Interviewer: The target is dethiobiotin synthetase from Actinomycetes: MPSIQVAVCGPRDCTPTDADNAREIGRLLAEAGATVLCGGGTGVMAAVAEGASRAGGLVIGVRPDTDREQVCDGLSAVLYTNMGEARNAVIVWSADAVIVVGGSWGTLSEVALARRRGGVPVISVGGWRVHDADGRPLDAGIEVRTPAAAVATALSCLPPSVSGADGDAAGGVG

The starting design is a 77-residue minibinder: GEEEEYEYSMTFEDPDVTDEDWIEFMIRAGEVAEENDMFDMDALEFAKTPEFKAAYDEFFSEQGDGEALRIERERTN

Predicted complex (target, then binder):
């Protein structure tokens, strides 16, 4: 059984706060034995790869192009999809949970892809929020304030088909 | 420096907006932003572009007399 796979999404031109949060999320995911999925570019993508790789984690980058020179450091493997923005669907469908750090119109598009898929938890740290006319959240995301809360929440909300996820650094097997 | 950081929230003011409507609109808005190299543009400035308005009208052209989408920001630093 593959280990738990957590996607981390966020803007490629992010704030220092977003970068700090992403880096810490990456570290915590790696320490929990989760595989990190990201876009392999700049901003949040680069920060999460840095944090996870420094902690010895497995980080997979899913690129929109085929340009081997535009990938961030810290990736264990790189998938060069040449799909453009459609690569986001690969990330979202491969994830057992999605953590969003910060926001942009592009990052909201990834949240919307997760919602269209359904059945995958979305956790937001500093992200944008979307509401209906009654003030109820449309994005179905779980807002948290810290990297630790984001990782703990993502790992506690895993789909029922993912077994053996709690407590250990060992890879999951059911 | 002392650069201001913002979070944005968006409210669809029309009660008839469904989950499918906002989902497909947000996916389209992200595509438009990327296709036009506007991906990192300020959220309120992107919402003023003809490209955004065209995408918005594709899904919401006959919304009521008032503003159908309200965008607000909150300083985070």

Where does it sit?

Designer: Binder residues 8 to 12 pair, backbone to backbone, with the target's Arg129 to Ala133 stretch. The binder's first helix lies against target Leu108, Ala112 and Arg116. Hydrophobic side chains surround target Trp105, and acidic ones meet target Arg12, Arg116 and Arg129. All structures and changes in binding here are predictions, not measurements.

Interviewer: What do the substitutions E13I and E34D do?

Designer: The variant is predicted to bind worse than the start. Residue 13 only grazes target Ala133 either way, and the shorter Asp34 keeps a negative charge beside target Glu85. These contacts don't explain the decline.

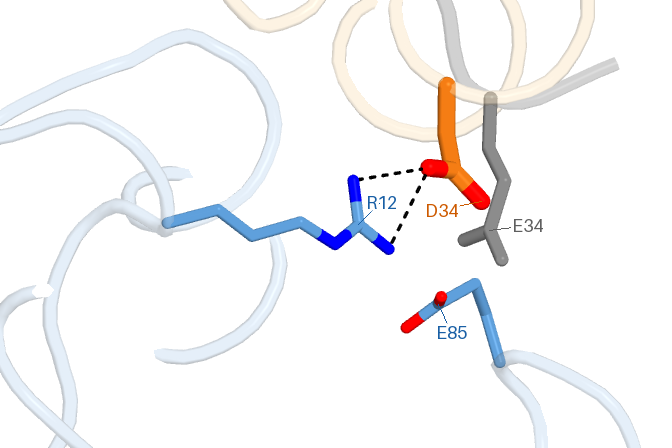
E34D near target Arg12 and Glu85, with the old side chain gray, the new one orange and target residues blue. Each close-up shows one of several predicted models, with close polar atoms joined by dashes; the text counts only contacts that most of the models share.

Interviewer: And D40V with F46Q?

Designer: It badly underperforms the start in silico, with no reliable pose. Valine cannot keep Asp40's salt bridge to target Arg12, and glutamine replaces a ring resting on target Trp105. Either loss could be responsible.

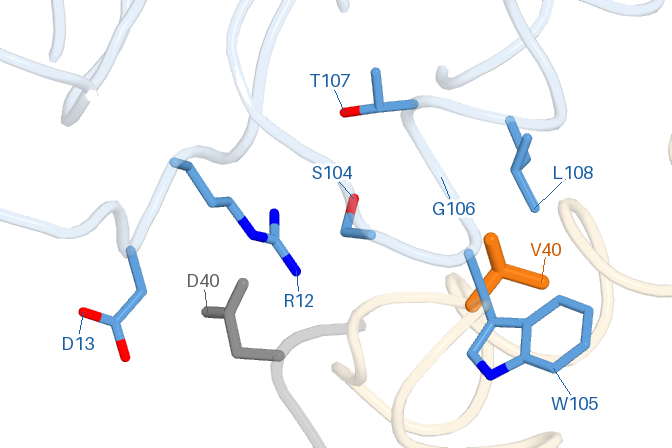
D40V, overlaid on the earlier pose, near target Arg12 and Trp105.

Interviewer: What about G30N with F39L?

Designer: The modelled interface improves, making this the best design so far. Where glycine offered almost nothing, Asn30 hydrogen-bonds to target Glu85 and Ser109. Leu39 rests on target Glu85, whereas phenylalanine lay against target Arg12 and Gly106. Satisfying those polar groups plausibly helps, though neither substitution is tested alone.

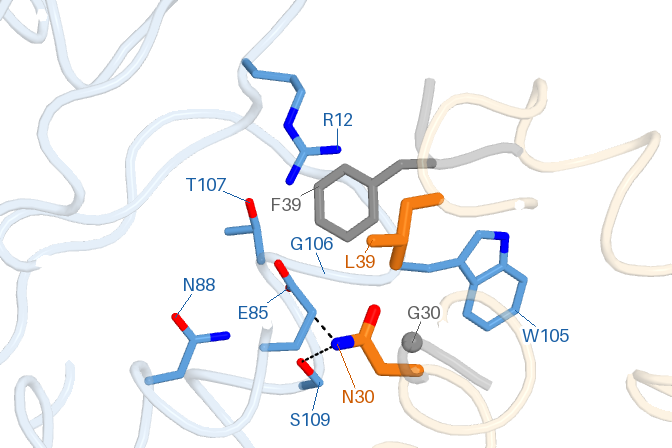
G30N and F39L near target Arg12, Glu85 and Ser109.

Interviewer: Building on that, F12K and E24Q?

Designer: Predicted binding is far worse, and the binder cannot be placed with confidence. Phe12 had covered target Val130, a hydrophobic spot probably ill suited to lysine, and neutral glutamine gives up Glu24's salt bridge to target Arg116. Both substitutions are dropped.

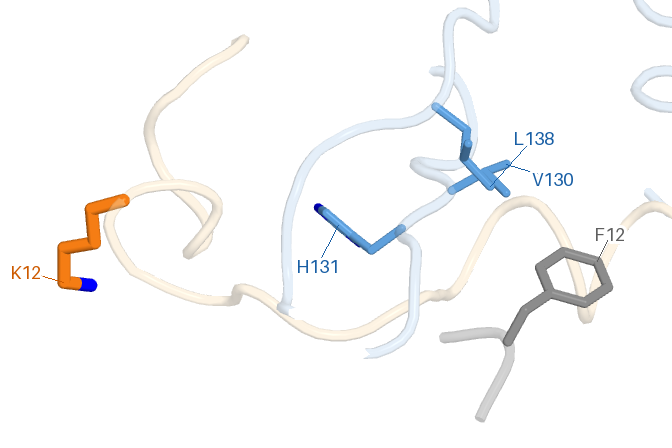
F12K, overlaid on the earlier pose, near target Val130, His131 and Leu138.

Interviewer: How do E5N and A43G fare?

Designer: The modelled interface deteriorates sharply, so neither stays. Asn5 loses glutamate's hold on target Thr15 and Thr17. Gly43 scarcely reaches target Trp105 and Trp128, where alanine had nestled, and the backbone hydrogen bond to that Trp105 disappears. Glycine's flexibility may also loosen the binder's second helix.

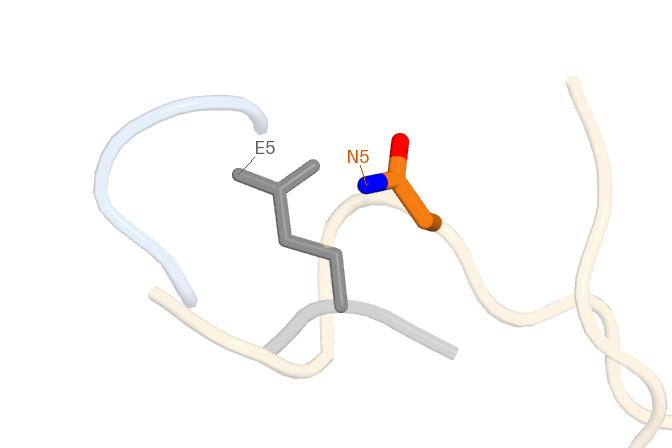
E5N, with the earlier binder overlaid on the new pose.

Interviewer: And M10L with M26A?

Designer: This variant outperforms the best design so far in silico and replaces it. Leu10 keeps the strand pairing and contact with target Trp105 and Trp128 but leaves target Leu108. Ala26 touches that leucine and leaves target Trp105. Binder Phe25 now meets target Trp105, and binder Trp22 reaches target Ala112. Trimming the methionines may let their neighbours settle closer.

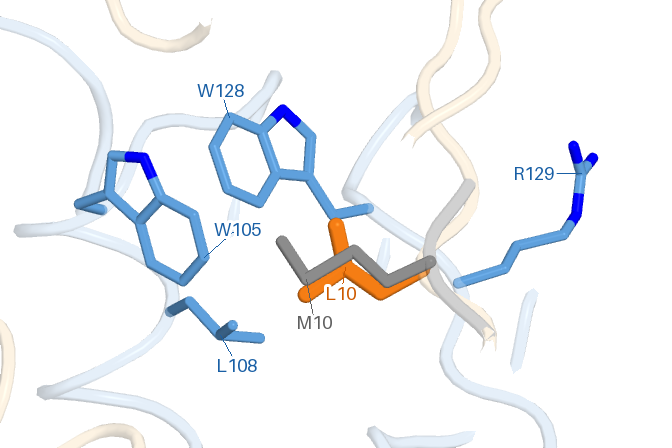
M10L among target Trp105, Leu108, Trp128 and Arg129.

Interviewer: From there, E31Q and A43D?

Designer: Predicted binding is essentially unchanged, and the pair is not adopted. Residue 31 has no lasting target contact in either form. Asp43 adds contact with target Ser104 and a hydrogen bond to target Trp105's backbone, without evident benefit.

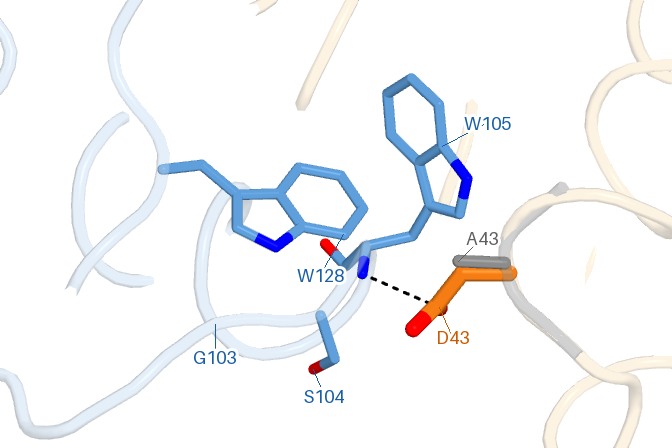
A43D beside target Ser104, Trp105 and Trp128.

Interviewer: What happens with E5T and E7I?

Designer: The variant underperforms in silico and is set aside. Thr5 loses the hydrogen bond to target Thr17. Ile7 spreads across target Gly126 to Arg129 but forfeits the salt bridge to that arginine. Broader packing apparently fails to repay the lost polar interactions.

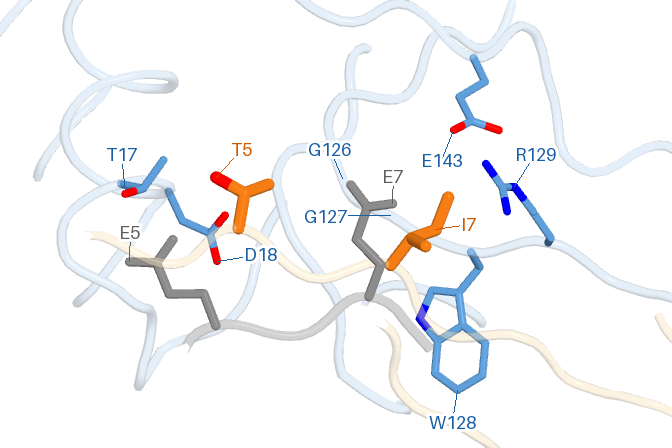
E7I and E5T near target Thr17, Gly126 and Arg129.

Interviewer: S9N together with F52E?

Designer: It is predicted to bind much worse, has no dependable pose, and is discarded. Ser9 only brushed the target, while Phe52 helped enclose target Trp105. A charge in that hydrophobic cluster seems the likelier cause, though it isn't isolated.

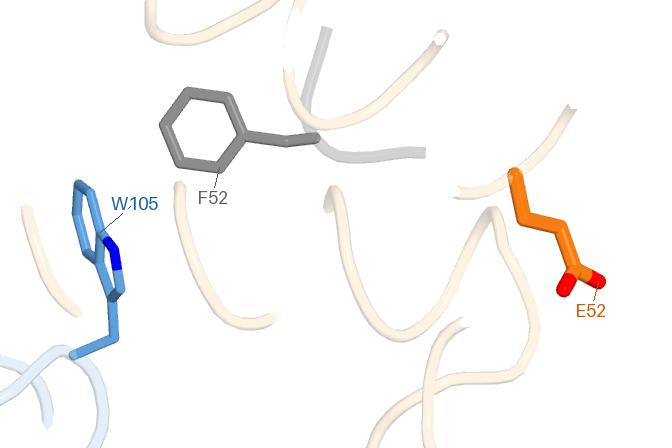
F52E, overlaid on the earlier pose, beside target Trp105.

Interviewer: What of A26E and D40F?

Designer: The modelled interface deteriorates severely, leaving the placement uncertain, so neither is kept. Glutamate would put bulk and charge where Ala26 touched target Leu108, and phenylalanine removes the salt bridge to target Arg12. Both could contribute.

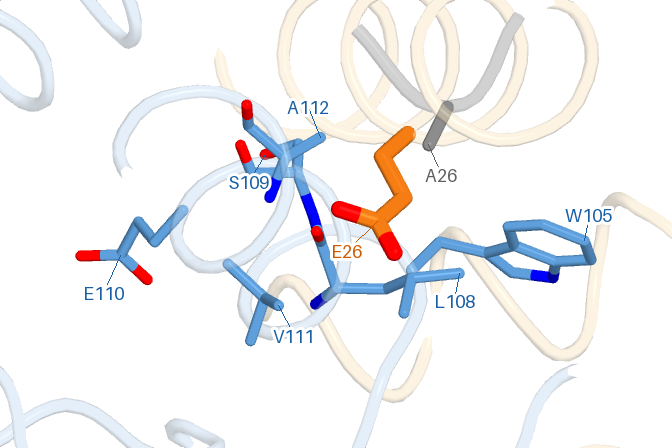
A26E, overlaid on the earlier pose, near target Trp105, Leu108 and Ala112.

Interviewer: And S9T with L39F?

Designer: It comes out level in silico, so the best design so far stands. Thr9 leans more fully than serine on target Arg129 and His131. Phe39 lies against target Arg12 but lacks Leu39's backbone hydrogen bond to it. Gains and losses may cancel.

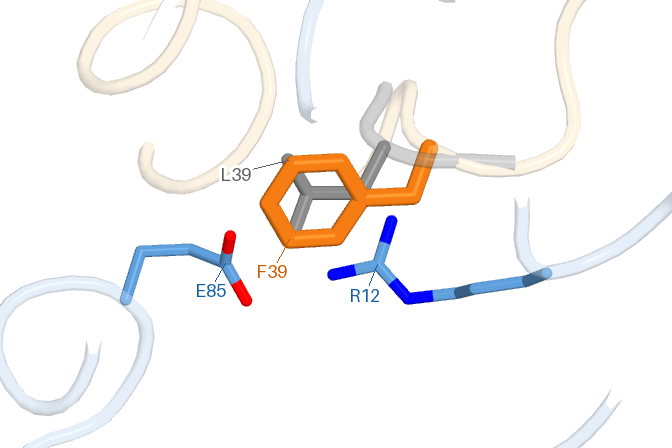
L39F beside target Arg12 and Glu85.

Interviewer: How about L10F and E24H?

Designer: That pair is predicted to bind worse and is left behind. Phe10 makes the same contacts as leucine, but His24 loses the salt bridge to target Arg116, and binder Ile23 slips off that arginine too. This suggests the missing charge matters, without clearing the larger ring.

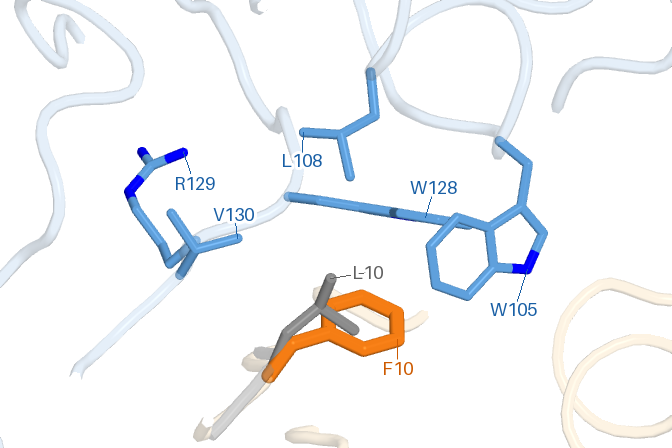
L10F among target Trp105, Leu108 and Trp128.

Interviewer: What follows from D19E and E34D?

Designer: The modelled interface holds steady, and neither is carried forward. Glu19 retains aspartate's salt bridge to target Arg115, while Asp34 still hydrogen-bonds to target Glu85's backbone. In this setting, the length of these acids seems to matter little.

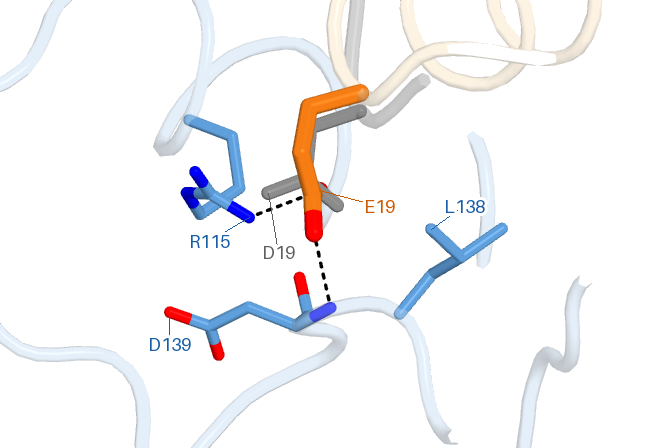
D19E near target Arg115, Leu138 and Asp139.

Interviewer: And E5T with Y8A?

Designer: The variant underperforms heavily in silico and is rejected. Thr5 touches target Thr17 without glutamate's hydrogen bond. Ala8 preserves the strand pairing and still meets target Trp128, but a methyl group presumably covers much less than tyrosine's ring.

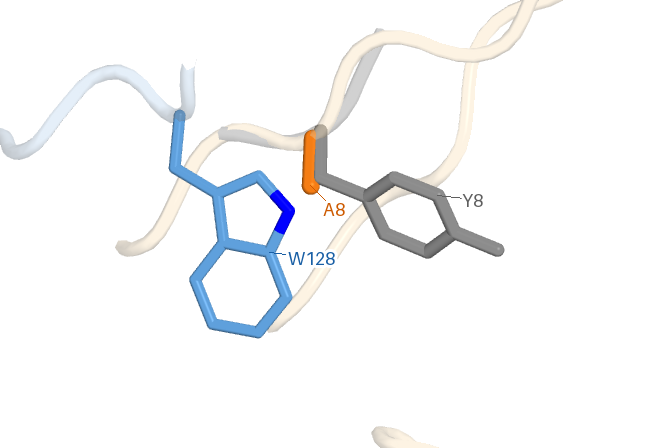
Y8A beside target Trp128.

Interviewer: What do L39T and A47P give?

Designer: Predicted binding stays about the same, so neither is retained. Thr39 hydrogen-bonds to target Arg12 but gives up leucine's contact with target Glu85. Pro47 sits more firmly than alanine on target Trp105, while binder Phe25 and Leu69 lose touch with it, perhaps an even trade.

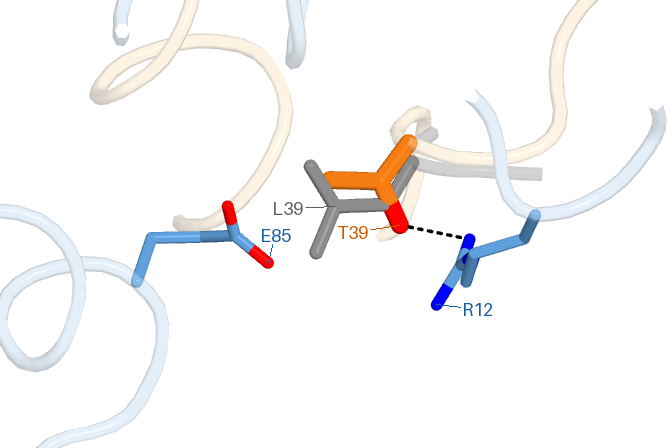
L39T near target Arg12 and Glu85.

Interviewer: Which design is best overall?

Designer: The one carrying M10L, M26A, G30N and F39L, predicted to bind far better than the start: GEEEEYEYSLTFEDPDVTDEDWIEFAIRANEVAEENDMLDMDALEFAKTPEFKAAYDEFFSEQGDGEALRIERERTN

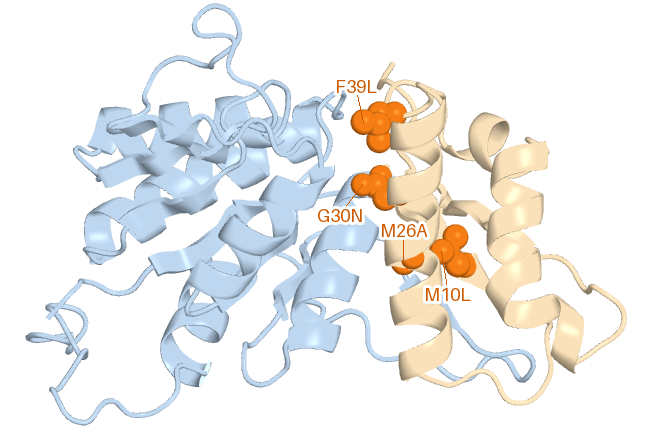
The final complex, target pale blue and binder pale orange, with M10L, M26A, G30N and F39L as orange spheres.

Interviewer: So what does this target want from a binder?

Designer: The substitutions come in pairs, so single-position lessons are inferences. The predictions favor a strand paired with target Arg129 and His131, with binder Tyr8, Leu10 and Phe12 covering target Trp128, Trp105 and Val130. They favor aromatic binder residues at 46 and 52 around target Trp105, a small nonpolar residue at 26, and a hydrogen-bonding asparagine at 30. Binder Trp22, Ile23 and Ile27 supply further packing, though they are never varied.

Around that core, the predictions favor acids at binder positions 7, 19, 24 and 40, facing target Arg129, Arg115, Arg116 and Arg12 respectively, plus Glu5 reaching target Thr17. Binder position 39 appears tolerant. Avoid putting charge into the hydrophobic patches, stripping away their aromatic cover, or trading salt bridges for extra packing.